# Side-chain preferences of a minibinder against Anapc10

The binder covers the edge of a β-strand near the N-terminus of Anapc10 from Apansporoblastina, together with a neighbouring leucine-rich helical patch and the aromatic C-terminal tail. The structures and outcomes that follow come from prediction, not measurement, and real binding may differ.

Target sequence: MIEFQLSSSKRGYGLKELLLEDLKEYWSSDAVLPHRITILFNKKEFIYSIELYLSFSKDESYTPENVNWYFNGVERSVNLTEPEGWTAFMICDKTAKIDLVITGNHTDGKDSHVRNLRIKKSPEEIFYF

Starting binder, 71 residues: MRRVLLKVALEYTDRNGEFWLIAFPIEAEEEELERALRRAREIAREIIERIRERFGEGVKVELHLRRVDLN

The binder's second strand pairs with the target through backbone hydrogen bonds, from binder F19, L21 and A23 to target L6, F4 and I2, respectively. Each variant is made from, and compared with, the best design so far. Substitutions always refer to the binder.

## 1. K7H/L21I

This variant scores far below the starting design. On the first strand, H7 gains a hydrogen bond to the backbone of target F129. On the second, I21 keeps the strand pairing and leucine's contacts with target L15 and L19, but loses side-chain contact with target F4. The β-branched isoleucine may fit less well, although its effect cannot be separated from that of K7H.

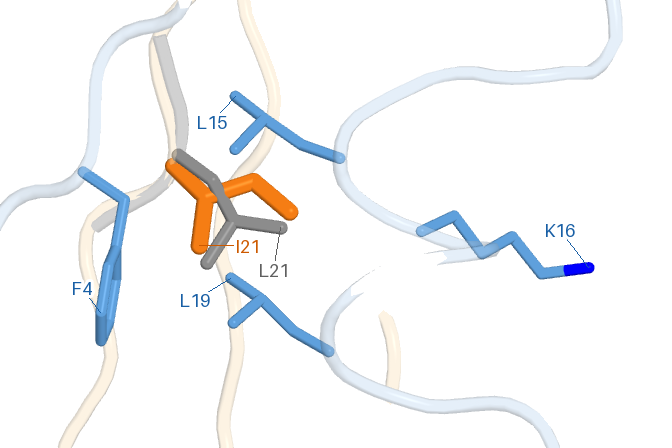
L21I near target F4, L15, K16 and L19, with the old side chain in gray, the new one in orange and target residues in blue. Each close-up shows one of several predicted models, with close polar atoms joined by dashes; the text goes by what most predictions agree on, which may be fewer bonds.

## 2. L21F

Predicted affinity rises with L21F. Phenylalanine retains leucine's contacts with target F4, L15 and L19 and extends to target L20, which binder H64 now also meets. The larger ring probably fills this hydrophobic patch more completely, and the substitution is carried forward.

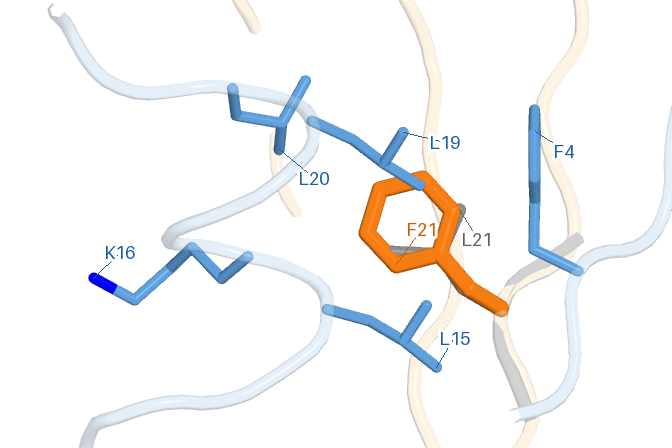
L21F with target F4, L15, K16, L19 and L20.

## 3. W20R

W20R is predicted to destabilize the complex greatly. The second-strand tryptophan lies across target E3, Q5 and L40. Arginine forms a salt bridge with E3 but gives up L40, and binder E18 loses its hydrogen bond to target Q5. New polar contacts apparently cannot replace a broad aromatic face here.

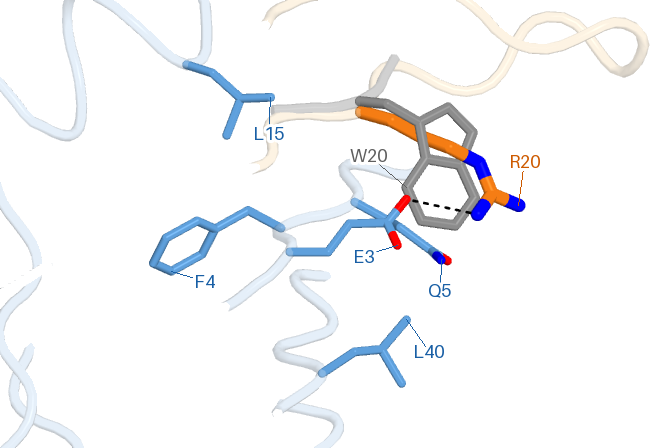
W20R with target E3, F4, Q5, L15 and L40.

## 4. E11M/I47V

Together, these substitutions bring a large predicted loss. M11, on the first strand, rests against target K16, which glutamate only grazed, while helix position 47 stays marginal to target M1. Binder F19 loses contact with target S8. These small changes neither explain the loss nor assign it to either substitution.

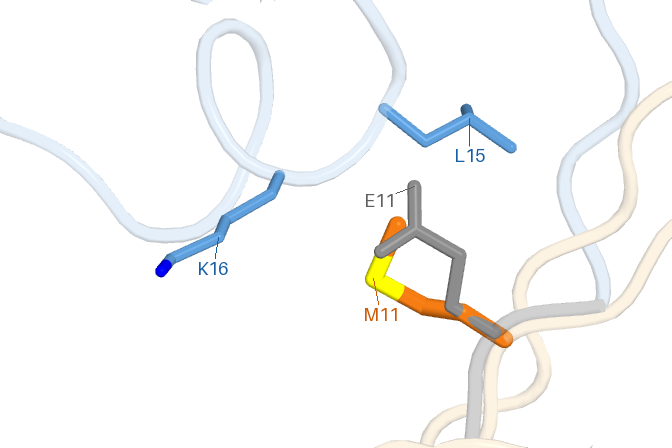
E11M beside target L15 and K16.

## 5. K7L

With K7L, predicted affinity falls sharply. Lysine brushes target L19, L20 and F129, whereas leucine only skims F129, and binder W20 loses contact with target E3. A shorter, branched side chain may suit this spot poorly, but such faint contacts say little about the size of the effect.

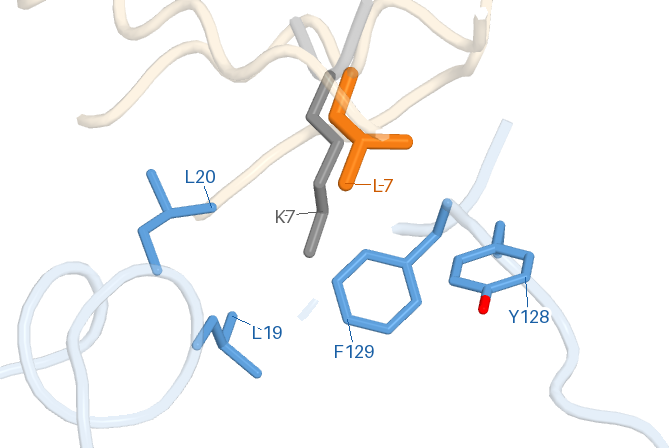
K7L with target L19, L20, Y128 and F129.

## 6. F19P

F19P scores above the best design so far and is retained. Proline preserves the second strand's backbone hydrogen bond to target L6, presumably through its carbonyl. It sits against target L6 and S8, where phenylalanine met S8 and S9, and binder E18 gains a salt bridge to target R36. The rigid ring may hold this end of the strand in a shape suited to pairing.

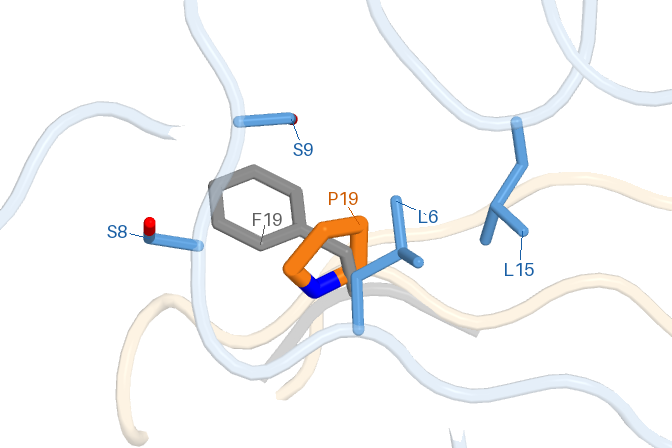
F19P with target L6, S8, S9 and L15.

## 7. L5V/E18G

This pair is predicted to destabilize the complex severely. Shortening L5 on the first strand removes its contact with target Y128, although binder L70 now meets that ring. Glycine at second-strand position 18 gives up the hydrogen bond to target Q5 and the salt bridge to target R36, and may loosen the backbone. Either substitution could be responsible.

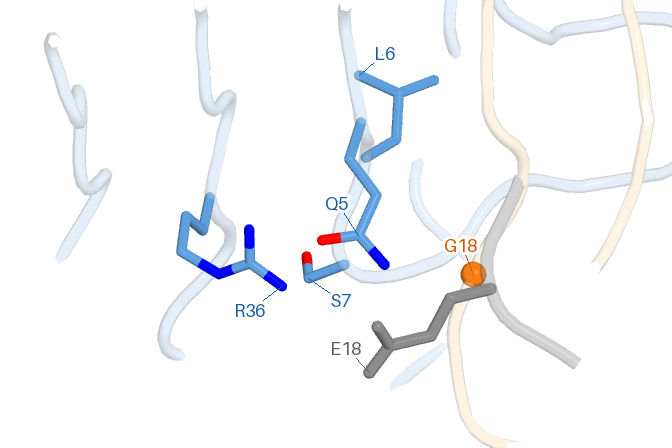
E18G with target Q5, L6, S7 and R36.

## 8. K7H

On its own, K7H produces a large predicted loss. Histidine lies more firmly against target L20 and F129 than lysine does, but the salt bridge between binder R66 and target E21 disappears. The ring may disturb its neighbours, and it could also account for the outcome of the first variant.

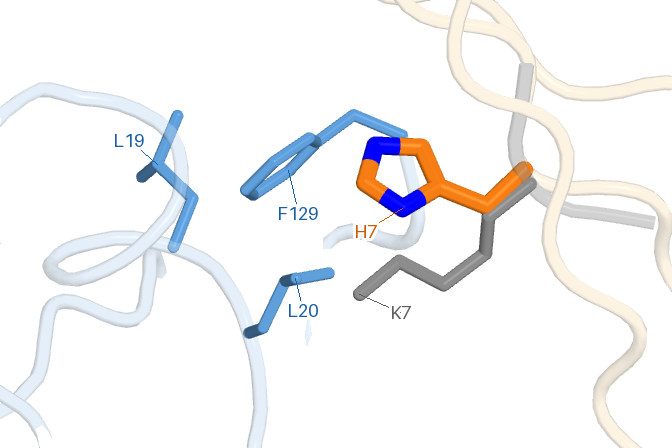
K7H with target L19, L20 and F129.

## 9. F21W

Predicted affinity falls steeply with F21W. Tryptophan still meets target F4, L15, K16 and L19 but loses L20, and binder H64 parts from both K16 and L20. The indole seems too bulky to share the patch with H64.

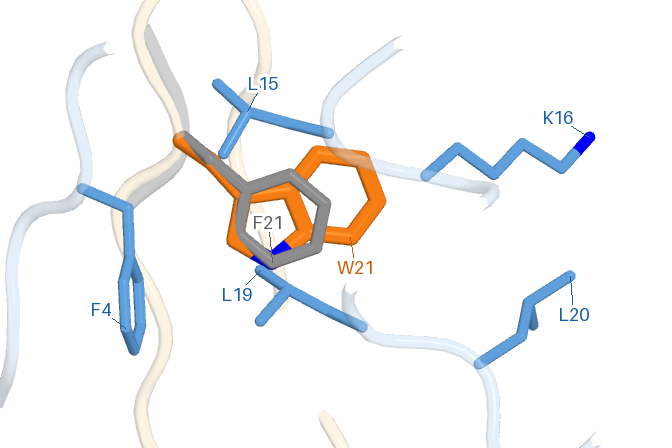
F21W with target F4, L15, K16, L19 and L20.

## 10. E11R

E11R scores far below the best design so far. Glutamate is only loosely near target L15 and K16, and arginine only loosely near target K16 and E17; binder P19 also loses target S8. Since methionine likewise appeared in a much lower-scoring variant, a negative charge near K16 may matter, though no salt bridge supports this inference.

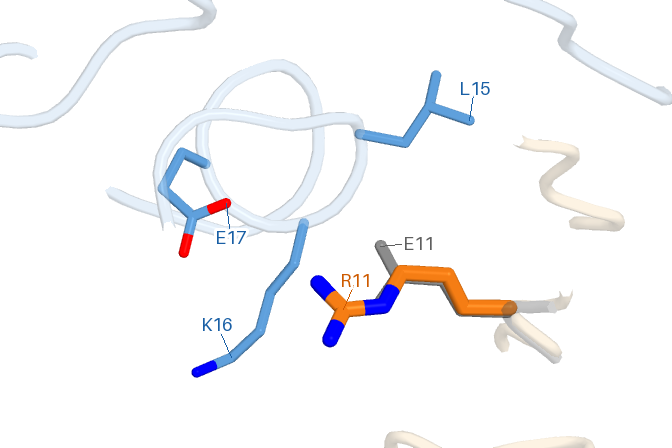
E11R beside target L15, K16 and E17.

## 11. K7M/E18H

This combination leaves predicted affinity essentially unchanged and is not adopted. M7 rests against target F129, while H18 exchanges glutamate's hydrogen bond and salt bridge for contact with target Q5 and S7. Methionine, long and unbranched, may mimic lysine's aliphatic stem, although opposing effects of the two substitutions could also cancel.

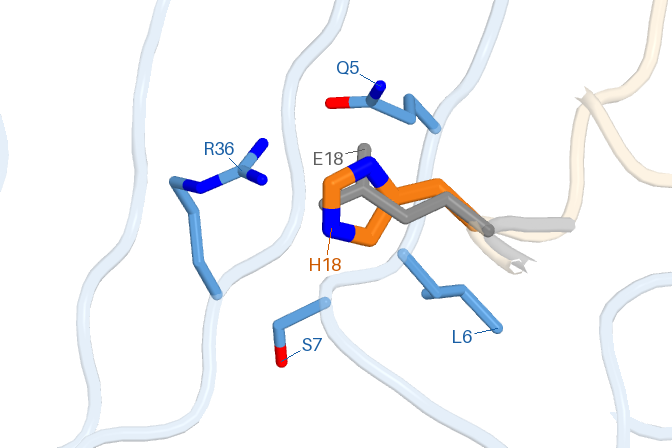
E18H with target Q5, L6, S7 and R36.

## 12. E18D

E18D gives a predicted loss. Aspartate keeps the charge and still touches target Q5, but forms neither the hydrogen bond to it nor the salt bridge to target R36. Binder P19 also loses target S8. Because histidine was tolerated without those bonds, insufficient reach is a likelier cause than the lost salt bridge alone.

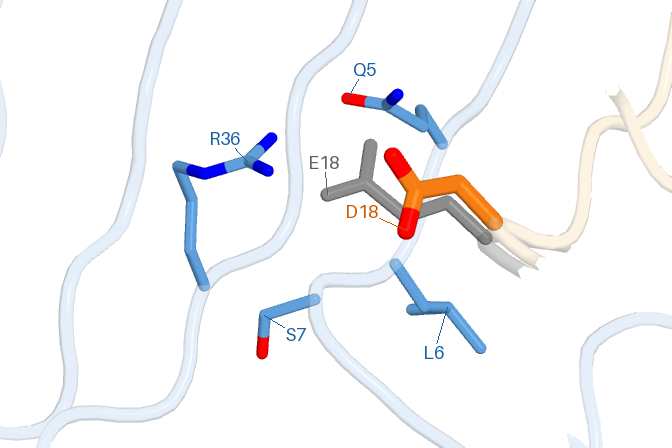
E18D with target Q5, L6, S7 and R36.

## 13. H64Q

A large fall in predicted affinity follows H64Q. From the third strand, histidine lies against target K16 and L20; glutamine scarcely reaches K16, and binder F21 loses L20 as well. The flat imidazole probably both covers the helical patch and supports the neighbouring side chain.

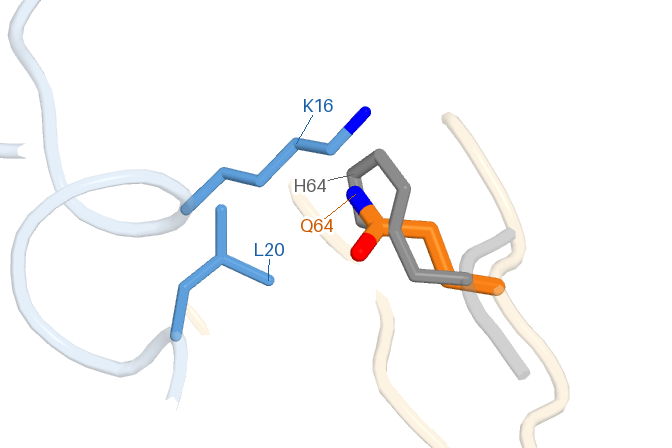
H64Q with target K16 and L20.

## 14. F21M/E27F

F21M/E27F is predicted to stabilize the complex, and both substitutions are carried forward. Methionine keeps the backbone bond to target F4 and the contacts with target L15, K16, L19 and L20, though its side chain no longer meets F4. Further along the second strand, F27 reaches target Y128, where glutamate had no lasting contact. Binder P25 joins it there, and binder A9 gains target L20. A flexible fit at the helix and better cover of the tail are both plausible causes, and neither is isolated.

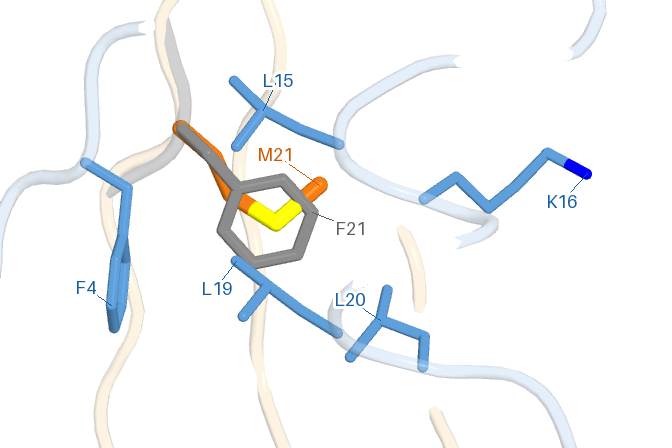
F21M with target F4, L15, K16, L19 and L20.

## 15. F27Y

F27Y scores about level with the best design so far, so phenylalanine stays. Tyrosine only grazes target Y128, and binder P25 loses that contact. The added hydroxyl offers no evident benefit, and close contact with Y128 from these positions appears dispensable.

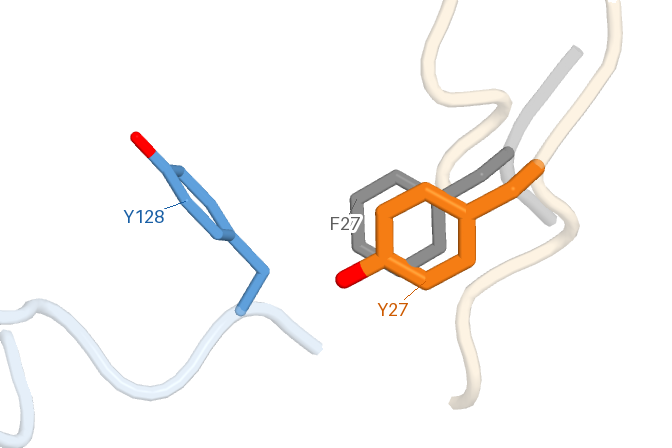
F27Y beside target Y128.

## 16. K7D

The predicted loss with K7D is large. Lysine by now donates a hydrogen bond to the backbone of target L19, which the short, acidic aspartate cannot replace. The binder shifts on the target, D7 is left at the fringe of target Y128, and binder A9 loses target L20. Like the other variants at this position, this suggests a preference for a long, flexible chain.

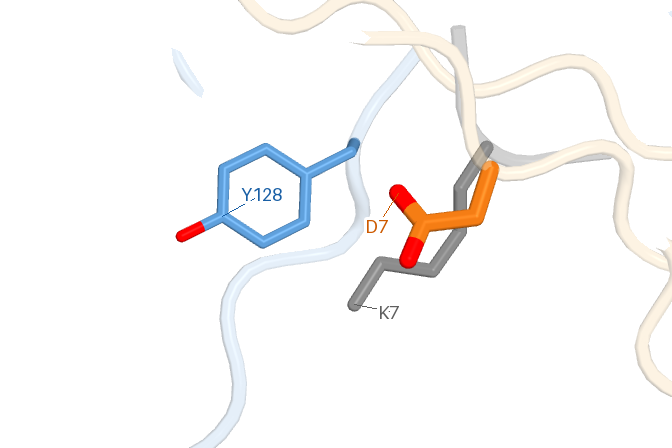
K7D near target Y128, with the old binder laid onto the new pose.

## 17. E18K

Predicted affinity holds roughly steady with E18K, which is not retained. Lysine gives up the hydrogen bond to target Q5 and the salt bridge to target R36, but lies along target Q5 and S7 and hydrogen-bonds to the S7 backbone. Reach therefore seems to count for more than charge here.

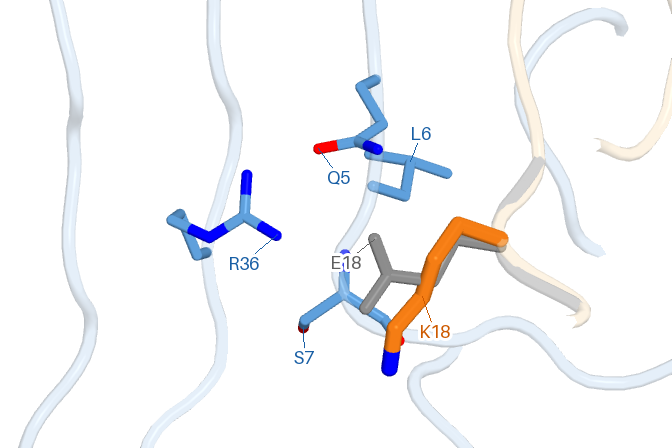
E18K with target Q5, L6, S7 and R36.

## What the predictions favor

The best design overall is variant 14, which differs from the start by F19P/L21M/E27F. It scores far above the starting design, and its interface is predicted with confidence.

Final sequence: MRRVLLKVALEYTDRNGEPWMIAFPIFAEEEELERALRRAREIAREIIERIRERFGEGVKVELHLRRVDLN

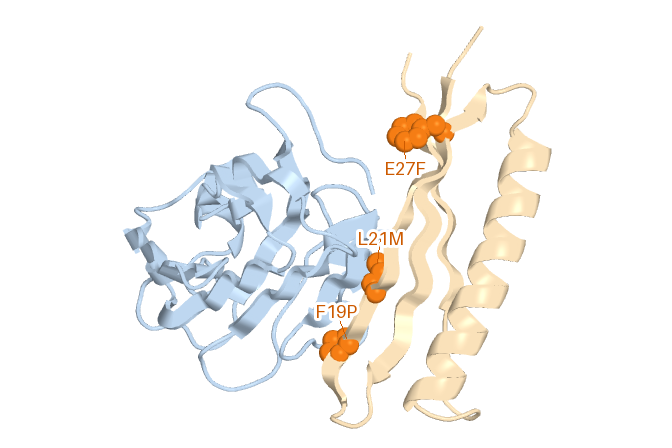
The final complex, with the target in pale blue, the binder in pale orange and side chains that differ from the start as orange spheres.

The predictions favor a binder strand paired with target I2, F4 and L6, with proline at binder position 19 and tryptophan at 20 covering target E3, Q5 and L40. The target patch of L15, K16, L19 and L20 suits phenylalanine or methionine at binder position 21, supported by histidine at 64. At the tail, binder L5, P25, F27 and L70 gather around target Y128, with tyrosine about equally acceptable at 27.

Around this core, the binder scores best with a long, unbranched side chain at 7, glutamate at 11, and enough reach at 18, where either charge serves. The changes to avoid are histidine, leucine or aspartate at 7, arginine at 11 or 20, a short side chain at 18, tryptophan at 21 and glutamine at 64.